Interviewer: The target is a leucine-rich repeat-containing N-terminal plant-type domain-containing protein from Pentapetalae; the sequence may be one domain of it.
Target sequence: MATCPMRFQRPWLLYILHLYILVNKNGALSPDGEALLRFRNAIISSDGILPLWRPEDTDPCNWRGVTCDLKTKRVIYLSLKNHKLSGPISPDLGKLEHLRVLALYNNNFYGTIPSELGNCTELQGIFLQSNYISGPIPGELGNLTVLQNLLVIF
Starting binder, a 74-residue minibinder: ERFPAARRFKQFVEDAKPGEQVVLLVFDDKGREVLSSEYEADDEEAADEALKELEDILKSDDSPYTIFFFRLRR

The two are predicted to dock like this:
Amino acid sequence: MATCPMRFQRPWLLYILHLYILVNKNGALSPDGEALLRFRNAIISSDGILPLWRPEDTDPCNWRGVTCDLKTKRVIYLSLKNHKLSGPISPDLGKLEHLRVLALYNNNFYGTIPSELGNCTELQGIFLQSNYISGPIPGELGNLTVLQNLLVIF
Amino acid sequence: ERFPAARRFKQFVEDAKPGEQVVLLVFDDKGREVLSSEYEADDEEAADEALKELEDILKSDDSPYTIFFFRLRR
Repeated sequence: MATCPMRFQRPWLLYILHLYILVNKNGALSPDGEALLRFRNAIISSDGILPLWRPEDTDPCNWRGVTCDLKTKRVIYLSLKNHKLSGPISPDLGKLEHLRVLALYNNNFYGTIPSELGNCTELQGIFLQSNYISGPIPGELGNLTVLQNLLVIF
Repeated sequence: ERFPAARRFKQFVEDAKPGEQVVLLVFDDKGREVLSSEYEADDEEAADEALKELEDILKSDDSPYTIFFFRLRR
């Protein structure tokens, strides 16, 4: 670990910086929420965008289609099934490390299954059928040792 | 009961604990959604309705359905 050469001659500056970090940490959107916003921004359909996903929120846990663990506030279930969503499936979904179920079926998603979903090692179900998904199933999905269902039917 | 999947779901629901969310997904042989039910484990009315809907689907014909259910500890 590189040592920080922060030698402040003004201890009040360190106190102010510490308060700033604490406030931003408590008021900033969680990494799961940021990943979901990047996923939303990759969606091309204007009518399929979920406007209640607010960047001002501190977590995504009240966002439409999002279910979180109540204690950790990590996203465990994402369900945006049965809409007219179009676009690629963003690799940023792989940042939802505690995701257990992904349901995007019956939309207009296209492209490939992102290999980054292999980072979501708690995934038990992936439901992508009734879309325009193409290409090979990524080998990284072999990392998903608890995966029970993978439905992709073209 | 004639429908093992409905019995398994009933037992699954009885095993769920307060603070858990129950999800039931049923797809036809083309992967199309036939039923989607999501409810809090302690919502007995929702649980009874989900079970009834599942039983009605299974009684309607002999089609092979894919039945998936899970609990999300929140």
Every structure and every verdict on binding here comes from computation, not from a laboratory measurement. Round one is Q21L + V34A. Characterise its effect on binding to the target.

Designer: Q21 sits on the binder's first strand and only grazes the target's T67. V34, on the second strand, has no steady target contact. Binding is predicted to improve, so both replacements are carried forward. L21 now lightly touches Y77 as well as T67, while A34 still meets nothing. A plausible reason is that a greasy side chain suits the edge of Y77 better than a polar amide, though the pair was only tested together.

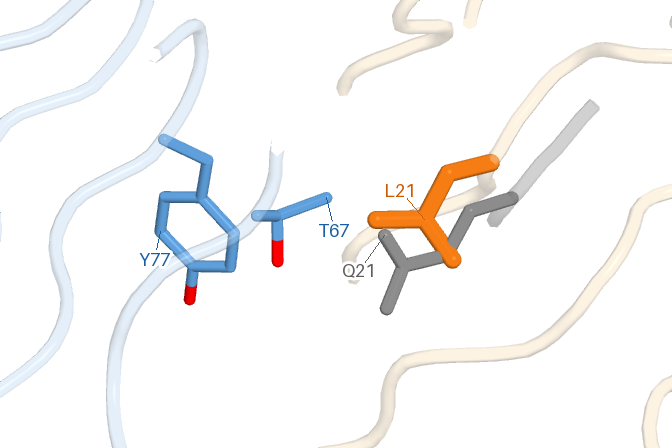
Q21L on the binder, with the old side chain gray, the new one orange and target residues T67 and Y77 blue. Each close-up shows one of several predicted models, with close polar atoms joined by dashes; only those that persist from model to model count as bonds in the text.

Interviewer: Next, V23L + F27T + F68R. Is binding better after these, or not?

Designer: In the incumbent, V23 packs against the target's Y77. F27, also on the first strand, lies against Y105, F127, Q129 and L151, and F68 on the third strand covers F127, N149 and L151. Not better; the prediction is essentially unchanged, and the incumbent stays. L23 keeps Y77 and adds V101. T27 retains only a light touch on Q129, whereas R68 holds F127 and N149 and gains a hydrogen bond to N149. That polar gain may offset the lost greasy contact at 27.

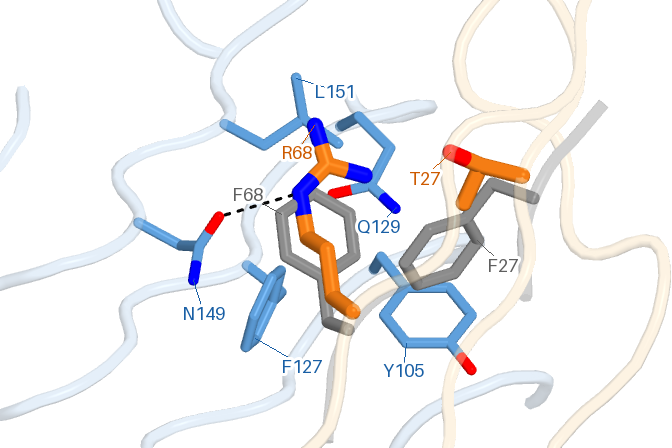
F27T and F68R, near target residues Y105, F127, Q129, N149 and L151.

Interviewer: L21F + F27Y. What happens to affinity for the target when these go into the binder?

Designer: L21 brushes T67 and Y77; F27 has the same four neighbours as before, Y105, F127, Q129 and L151. Predicted affinity falls, and by a large margin, so neither replacement is kept. The model no longer settles on a way of docking the binder, which leaves no new contacts to read. The extra ring at 21 or the added hydroxyl at 27, in a largely greasy spot, could be responsible; this round can't separate them.

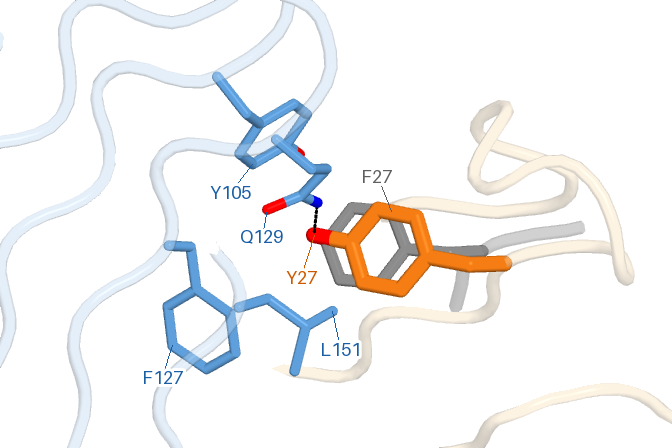
F27Y, facing target residues Y105, F127, Q129 and L151.

Interviewer: True or false: compared with the incumbent, V23I + S36A + L72R changes binding very little.

Designer: V23 packs on Y77. S36, on the second strand, hydrogen-bonds to the target's K81, and L72, on the third, lies against Y77, R100 and V101. False; binding is predicted to deteriorate badly, and the incumbent stands. No trustworthy placement of the variant emerges. The likeliest problem is R72, which would put a positive charge close to the target's own R100, but losing the serine's hydroxyl could also contribute.

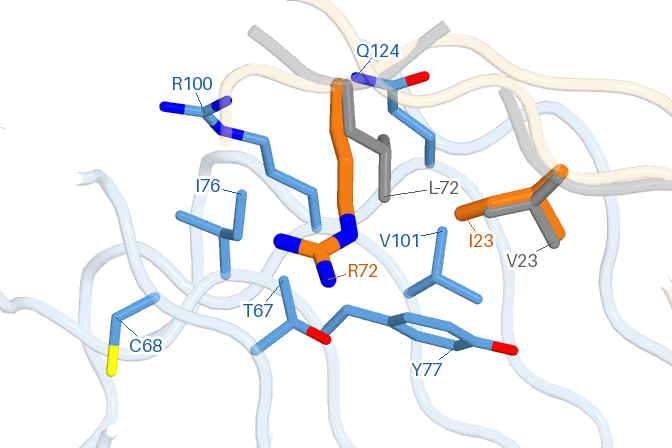
V23I and L72R laid onto the earlier pose, with target residues Y77, R100 and V101 among those drawn.

Interviewer: Position 72 again, now L21W + L72T. Would that hurt how this binder sticks to the target?

Designer: L21 makes its light contacts with T67 and Y77, and L72 its fuller ones with Y77, R100 and V101. Yes, it's predicted to hurt, and severely; both leucines stay. The docking prediction falls apart, so the cause has to be inferred. Threonine is smaller and more polar than leucine and would cover less of Y77 and V101, while tryptophan is a lot of bulk to add at 21.

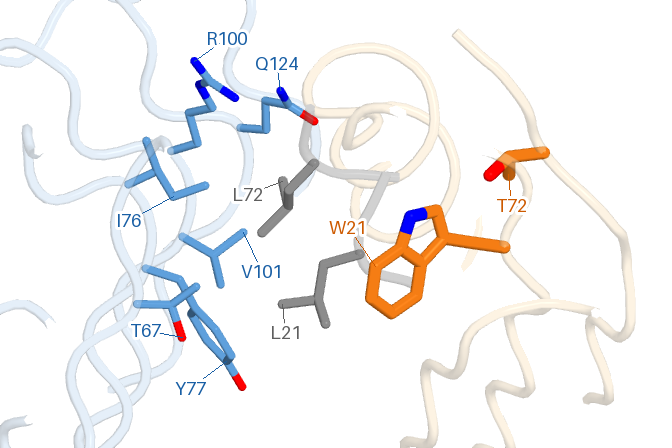
L21W and L72T laid onto the earlier pose, near target residues T67, Y77, R100 and V101.

Interviewer: F27I + E33Y. Characterise the effect.

Designer: F27 fills its place among Y105, F127, Q129 and L151. E33, on the loop after the first strand, forms a salt bridge with the target's K81, hydrogen-bonds to N82 and Y105, and packs on Y105. Binding is predicted to suffer heavily, and the incumbent is unchanged. The variant has no dependable pose. Tyrosine can't replace glutamate's negative charge opposite K81, which is a reasonable suspect, but the change at 27 came with it.

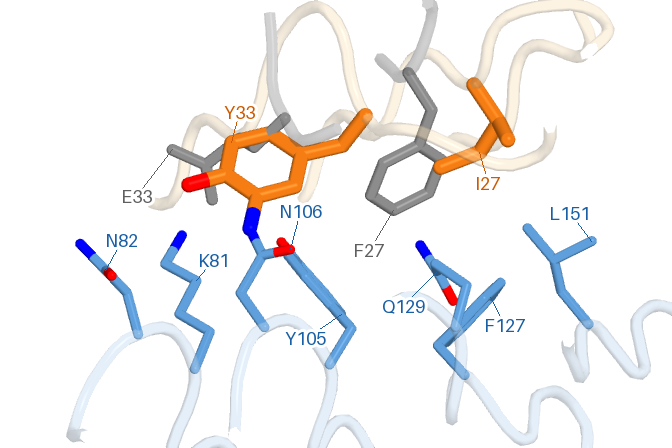
F27I and E33Y, among target residues K81, N82, Y105, F127 and L151.

Interviewer: E40R + F68N. Is binding better, or not?

Designer: E40, on the second strand, has no steady contact with the target. F68 packs on F127, N149 and L151. Better, yes, according to the prediction, and both replacements join the incumbent. R40 still touches nothing on the target. N68 gives up L151 but keeps F127 and N149, and now hydrogen-bonds to N149. A polar side chain facing a polar asparagine probably helps, although the share owed to R40 is unknown.

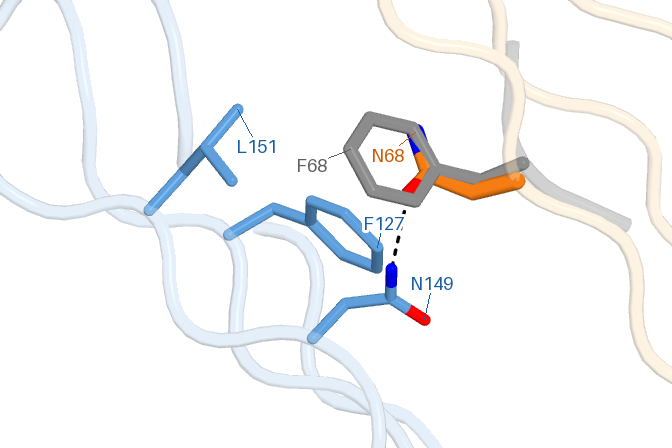
F68N, beside target residues F127, N149 and L151.

Interviewer: From that new incumbent, F27V + E38L + N68Q. What happens to affinity?

Designer: F27 keeps its contacts with Y105, F127, Q129 and L151. E38, on the second strand, hydrogen-bonds to Y77 and packs on it, and N68 has its hydrogen bond to N149. Predicted affinity falls sharply, and all three replacements are dropped. The binder's placement becomes unreliable. Leucine can't make the side-chain hydrogen bond that glutamate offers Y77, and valine is smaller than phenylalanine; either might matter, and the round doesn't say which.

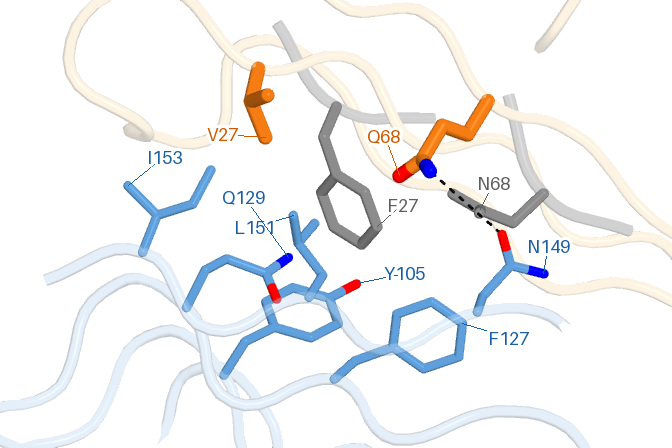
F27V and N68Q, near target residues Y105, F127, N149 and L151.

Interviewer: True or false: E33I + R74Y changes binding very little.

Designer: E33 holds K81 by a salt bridge and also reaches N82 and Y105. R74, at the binder's very end, packs on T67 and L70, and its backbone hydrogen-bonds with the backbone of L70. False; binding is predicted to deteriorate greatly, so the incumbent remains. Again the model finds no firm pose. Isoleucine, like the tyrosine tried earlier at 33, has no charge to offer K81, which may be part of the cause.

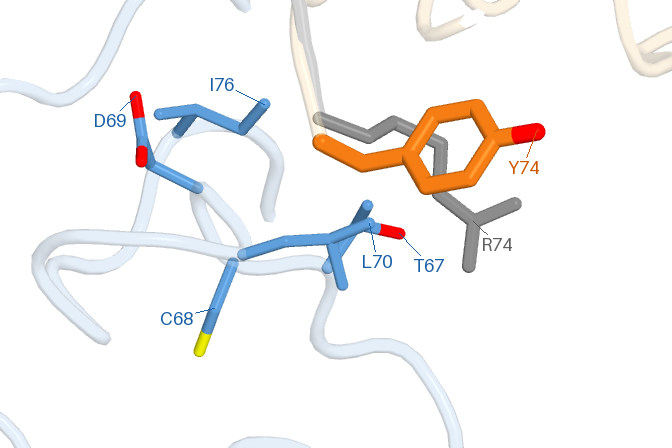
R74Y laid onto the earlier pose, near target residues T67, D69, L70 and I76.

Interviewer: F27V + G31S. Would that hurt how the binder sticks?

Designer: F27 is still set against Y105, F127, Q129 and L151. G31, in the loop that follows, uses its backbone to hydrogen-bond to the target's Q129. Yes, the prediction is that it hurts a great deal, and neither replacement is kept. There is no settled complex to inspect. Valine offers less greasy surface than phenylalanine, and serine puts a side chain where glycine has none; the blame can't be divided between them.

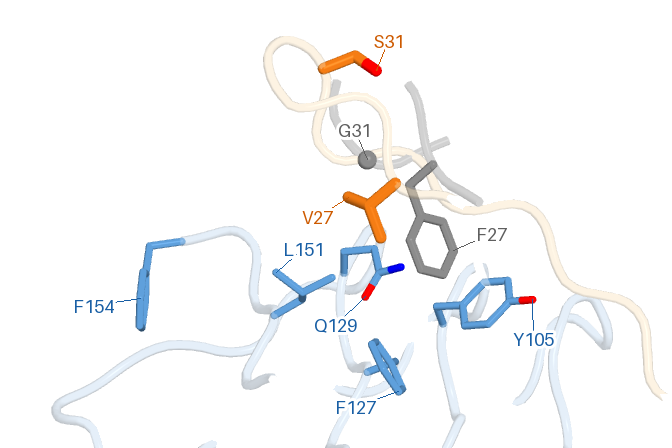
F27V and G31S, near target residues Y105, F127, Q129, L151 and F154.

Interviewer: K30I + E38H. Characterise the effect.

Designer: K30, in the same loop, has no steady target contact. E38 hydrogen-bonds to Y77 and packs on it. Binding is predicted to suffer, less drastically than in the round before, and the incumbent holds. This time there is a pose to read: I30 lightly meets F154, and H38 still packs on Y77 but without the hydrogen bond. R73, near the binder's end, also loses a salt bridge with D69. The missing bond to Y77 is a likely contributor.

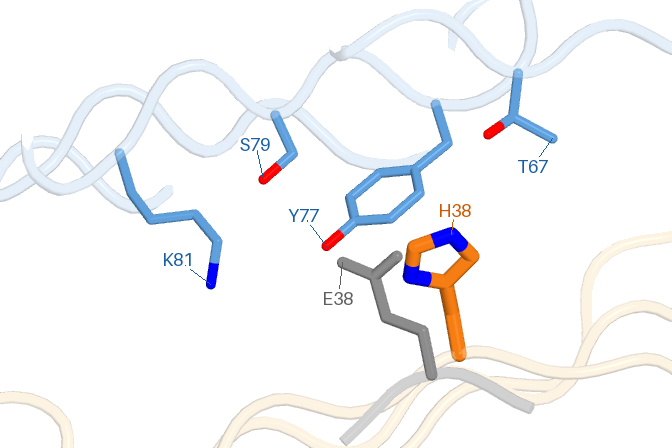
E38H, with target residues T67, Y77, S79 and K81.

Interviewer: K30E + R73Q + R74K. Better, or not?

Designer: K30 is free of the target. R73 forms a salt bridge with D69 and a backbone hydrogen bond to R100, though its charge also sits near that arginine's. R74 packs on T67 and L70 and shares a backbone bond with L70. Not better; it's predicted to be worse, and the incumbent stays. Q73 only skims D69, I76 and R100, and K74 only skims D69 and K71. Lysine keeps the charge of R74, so the loss of its hold on L70 may be what counts.

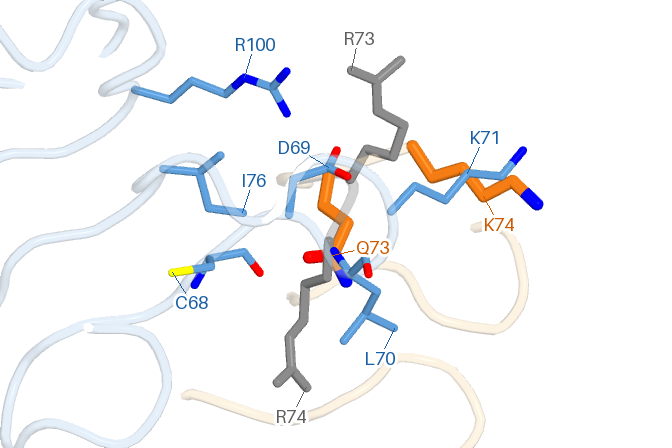
R73Q and R74K, near target residues D69, L70, K71, I76 and R100.

Interviewer: L25W + K30V. What happens to affinity?

Designer: L25, in the middle of the first strand, packs on F127, while K30 has no steady contact. Predicted affinity falls, so L25 and K30 stay. Oddly, W25 touches far more: Y77, K81, V101, A103, Y105 and F127. V30 just reaches S130 and I153. Elsewhere, V23 loses Y77, G31 loses its backbone bond to Q129, and E38 loses its bond to Y77. The large tryptophan probably disturbs its neighbours, so more contact isn't automatically a gain.

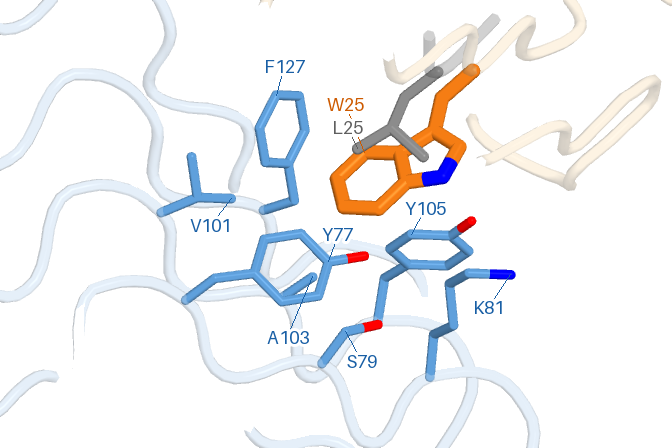
L25W, among target residues Y77, K81, V101, Y105 and F127.

Interviewer: True or false: E33K + L72S changes binding very little.

Designer: E33 pairs with K81 and bonds to N82 and Y105; L72 packs on Y77, R100 and V101. False; binding is predicted to deteriorate dramatically, and the incumbent is untouched. The model can't place the variant with any confidence. K33 would set like charges against each other at K81, and serine strips away most of leucine's greasy surface. Either is a believable cause.

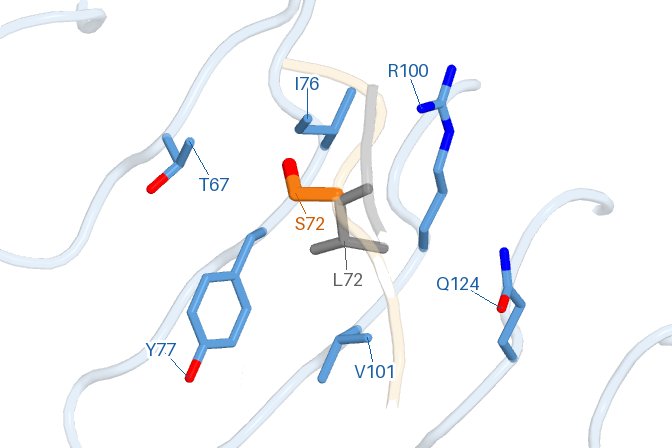
L72S laid onto the earlier pose, near target residues Y77, R100 and V101.

Interviewer: L25Q + R74M. Would that hurt?

Designer: L25 lies on F127, and R74 has its packing on T67 and L70 plus the backbone bond with L70. Yes, it's predicted to hurt badly, and both replacements are rejected. Q25 still packs on F127 and M74 on L70, but the backbone bond at 74 is gone. F27 and N68 both lose F127, and G31 loses Q129. A polar amide against the greasy face of F127 is a poor match, which may explain some of this.

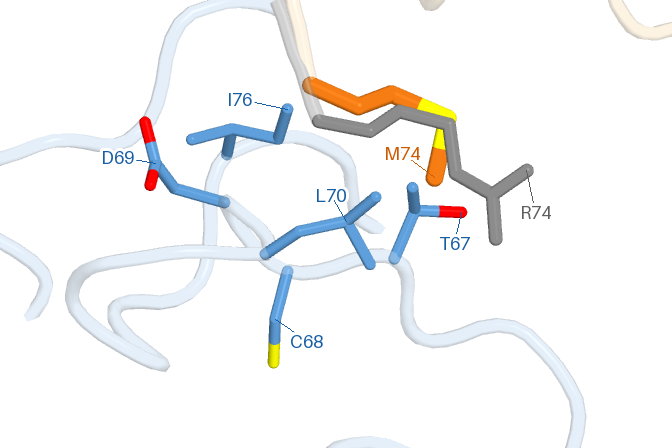
R74M, near target residues T67, D69, L70 and I76.

Interviewer: V23I + F70Y + R73P. Characterise the effect.

Designer: V23 packs on Y77. F70, on the third strand, covers V101, Q124, G125 and F127. R73 has its salt bridge with D69 and its backbone bond to R100. Binding is predicted to improve, and all three replacements are carried forward. I23 keeps Y77. Y70 keeps every one of the phenylalanine's contacts and adds a hydrogen bond to N149. P73 swaps the polar links for packing on I76 and R100. The tyrosine's extra bond is the clearest gain, but the three weren't tested apart.

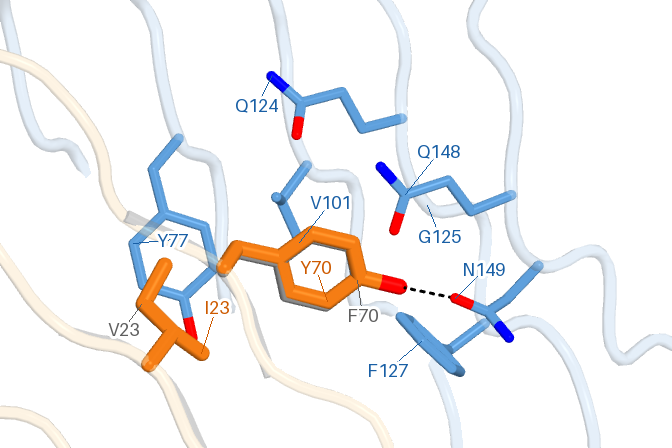
V23I and F70Y, near target residues Y77, V101, Q124, F127 and N149.

Interviewer: From there, D15E + S63A + R74S. Better, or not?

Designer: D15, on the first helix, and S63, in a loop, have no steady target contact. R74 packs on L70 and bonds with it through the backbone. Not better; the prediction is worse, and the incumbent stays. E15 and A63 remain clear of the target. S74 still packs on L70 but lacks the backbone bond, and N68 loses N149 while L72 loses Y77. The weaker grip at the binder's end is the probable reason.

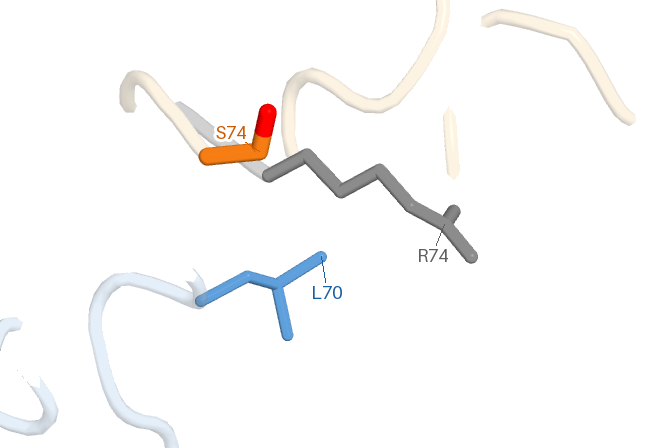
R74S, facing target residue L70.

Interviewer: K17E + E20D. What happens to affinity?

Designer: Both residues sit in the loop leading into the first strand, and neither has a steady target contact. Predicted affinity holds steady, so the incumbent is kept. E17 and D20 don't reach the target either. With nothing touching before or after, even the charge reversal at 17 seems to go unnoticed.

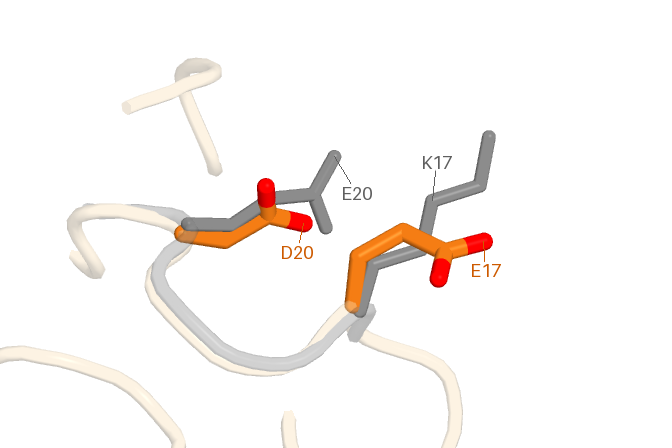
K17E and E20D, with no target residue close enough to be drawn.

Interviewer: True or false: I23M + L25D + F27I changes binding very little.

Designer: These three share the first strand: I23 on Y77, L25 on F127, and F27 on Y105, F127 and L151. False; binding is predicted to deteriorate profoundly, and none of the three is kept. No believable pose survives. Placing a charged aspartate where leucine met F127 is the most obvious fault, though the other two replacements may add to it.

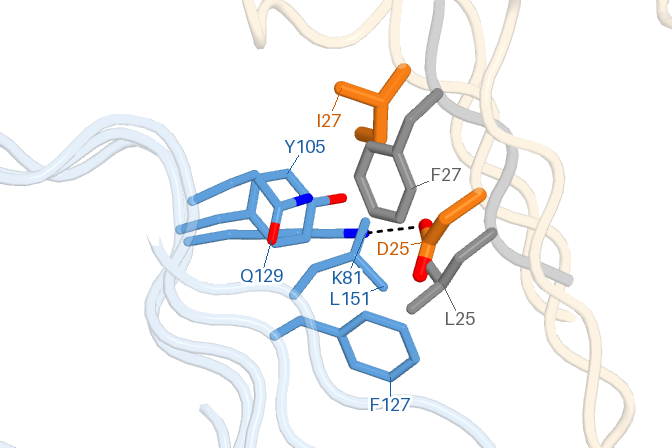
L25D and F27I, near target residues Y105, F127, Q129 and L151.

Interviewer: So which design stands at the end?

Designer: The incumbent from the V23I + F70Y + R73P round. It carries Q21L, V23I, V34A, E40R, F68N, F70Y and R73P, and is predicted to bind far better than the starting design.
Final binder: ERFPAARRFKQFVEDAKPGELVILLVFDDKGREALSSEYRADDEEAADEALKELEDILKSDDSPYTINFYRLPR

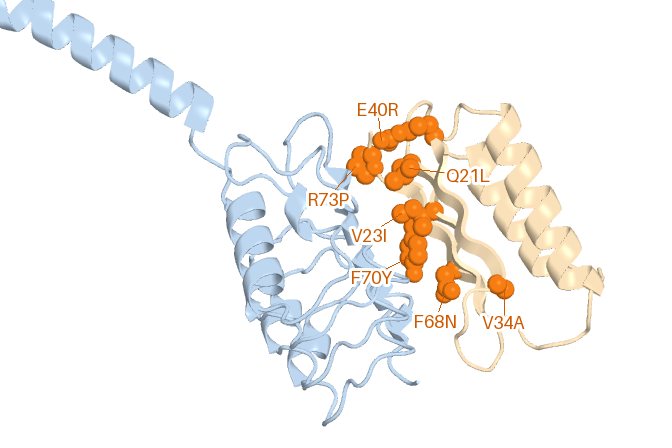
The whole final complex, with the target pale blue, the binder pale orange and the side chains that differ from the start as orange spheres.

Interviewer: What does this target want from a binder?

Designer: The predictions favor a greasy strand face with polar groups at chosen points. Leucine at 25 and 72 meets F127 and the Y77, V101 area; every polar or charged swap there came in a losing round, as did tryptophan at 25. Position 23 wants an aliphatic side chain against Y77. Phenylalanine at 27 is the safest choice: tyrosine, valine and isoleucine all appeared in heavy losses, although threonine was tolerated in one combination.

Around that face, keep glutamate at 33 for K81, N82 and Y105, and at 38 for Y77. Asparagine at 68 and tyrosine at 70 both reach N149. S36 and G31 also make hydrogen bonds, to K81 and Q129, and their replacements only appeared in losing rounds. At the end of the chain, arginine at 74 outlasted tyrosine, lysine, methionine and serine, while proline at 73 is accepted.

Avoid positive charge at 33 or 72, and extra bulk at 21 or 25. Most of these replacements arrived in groups, so treat each position's lesson as a strong hint, not proof.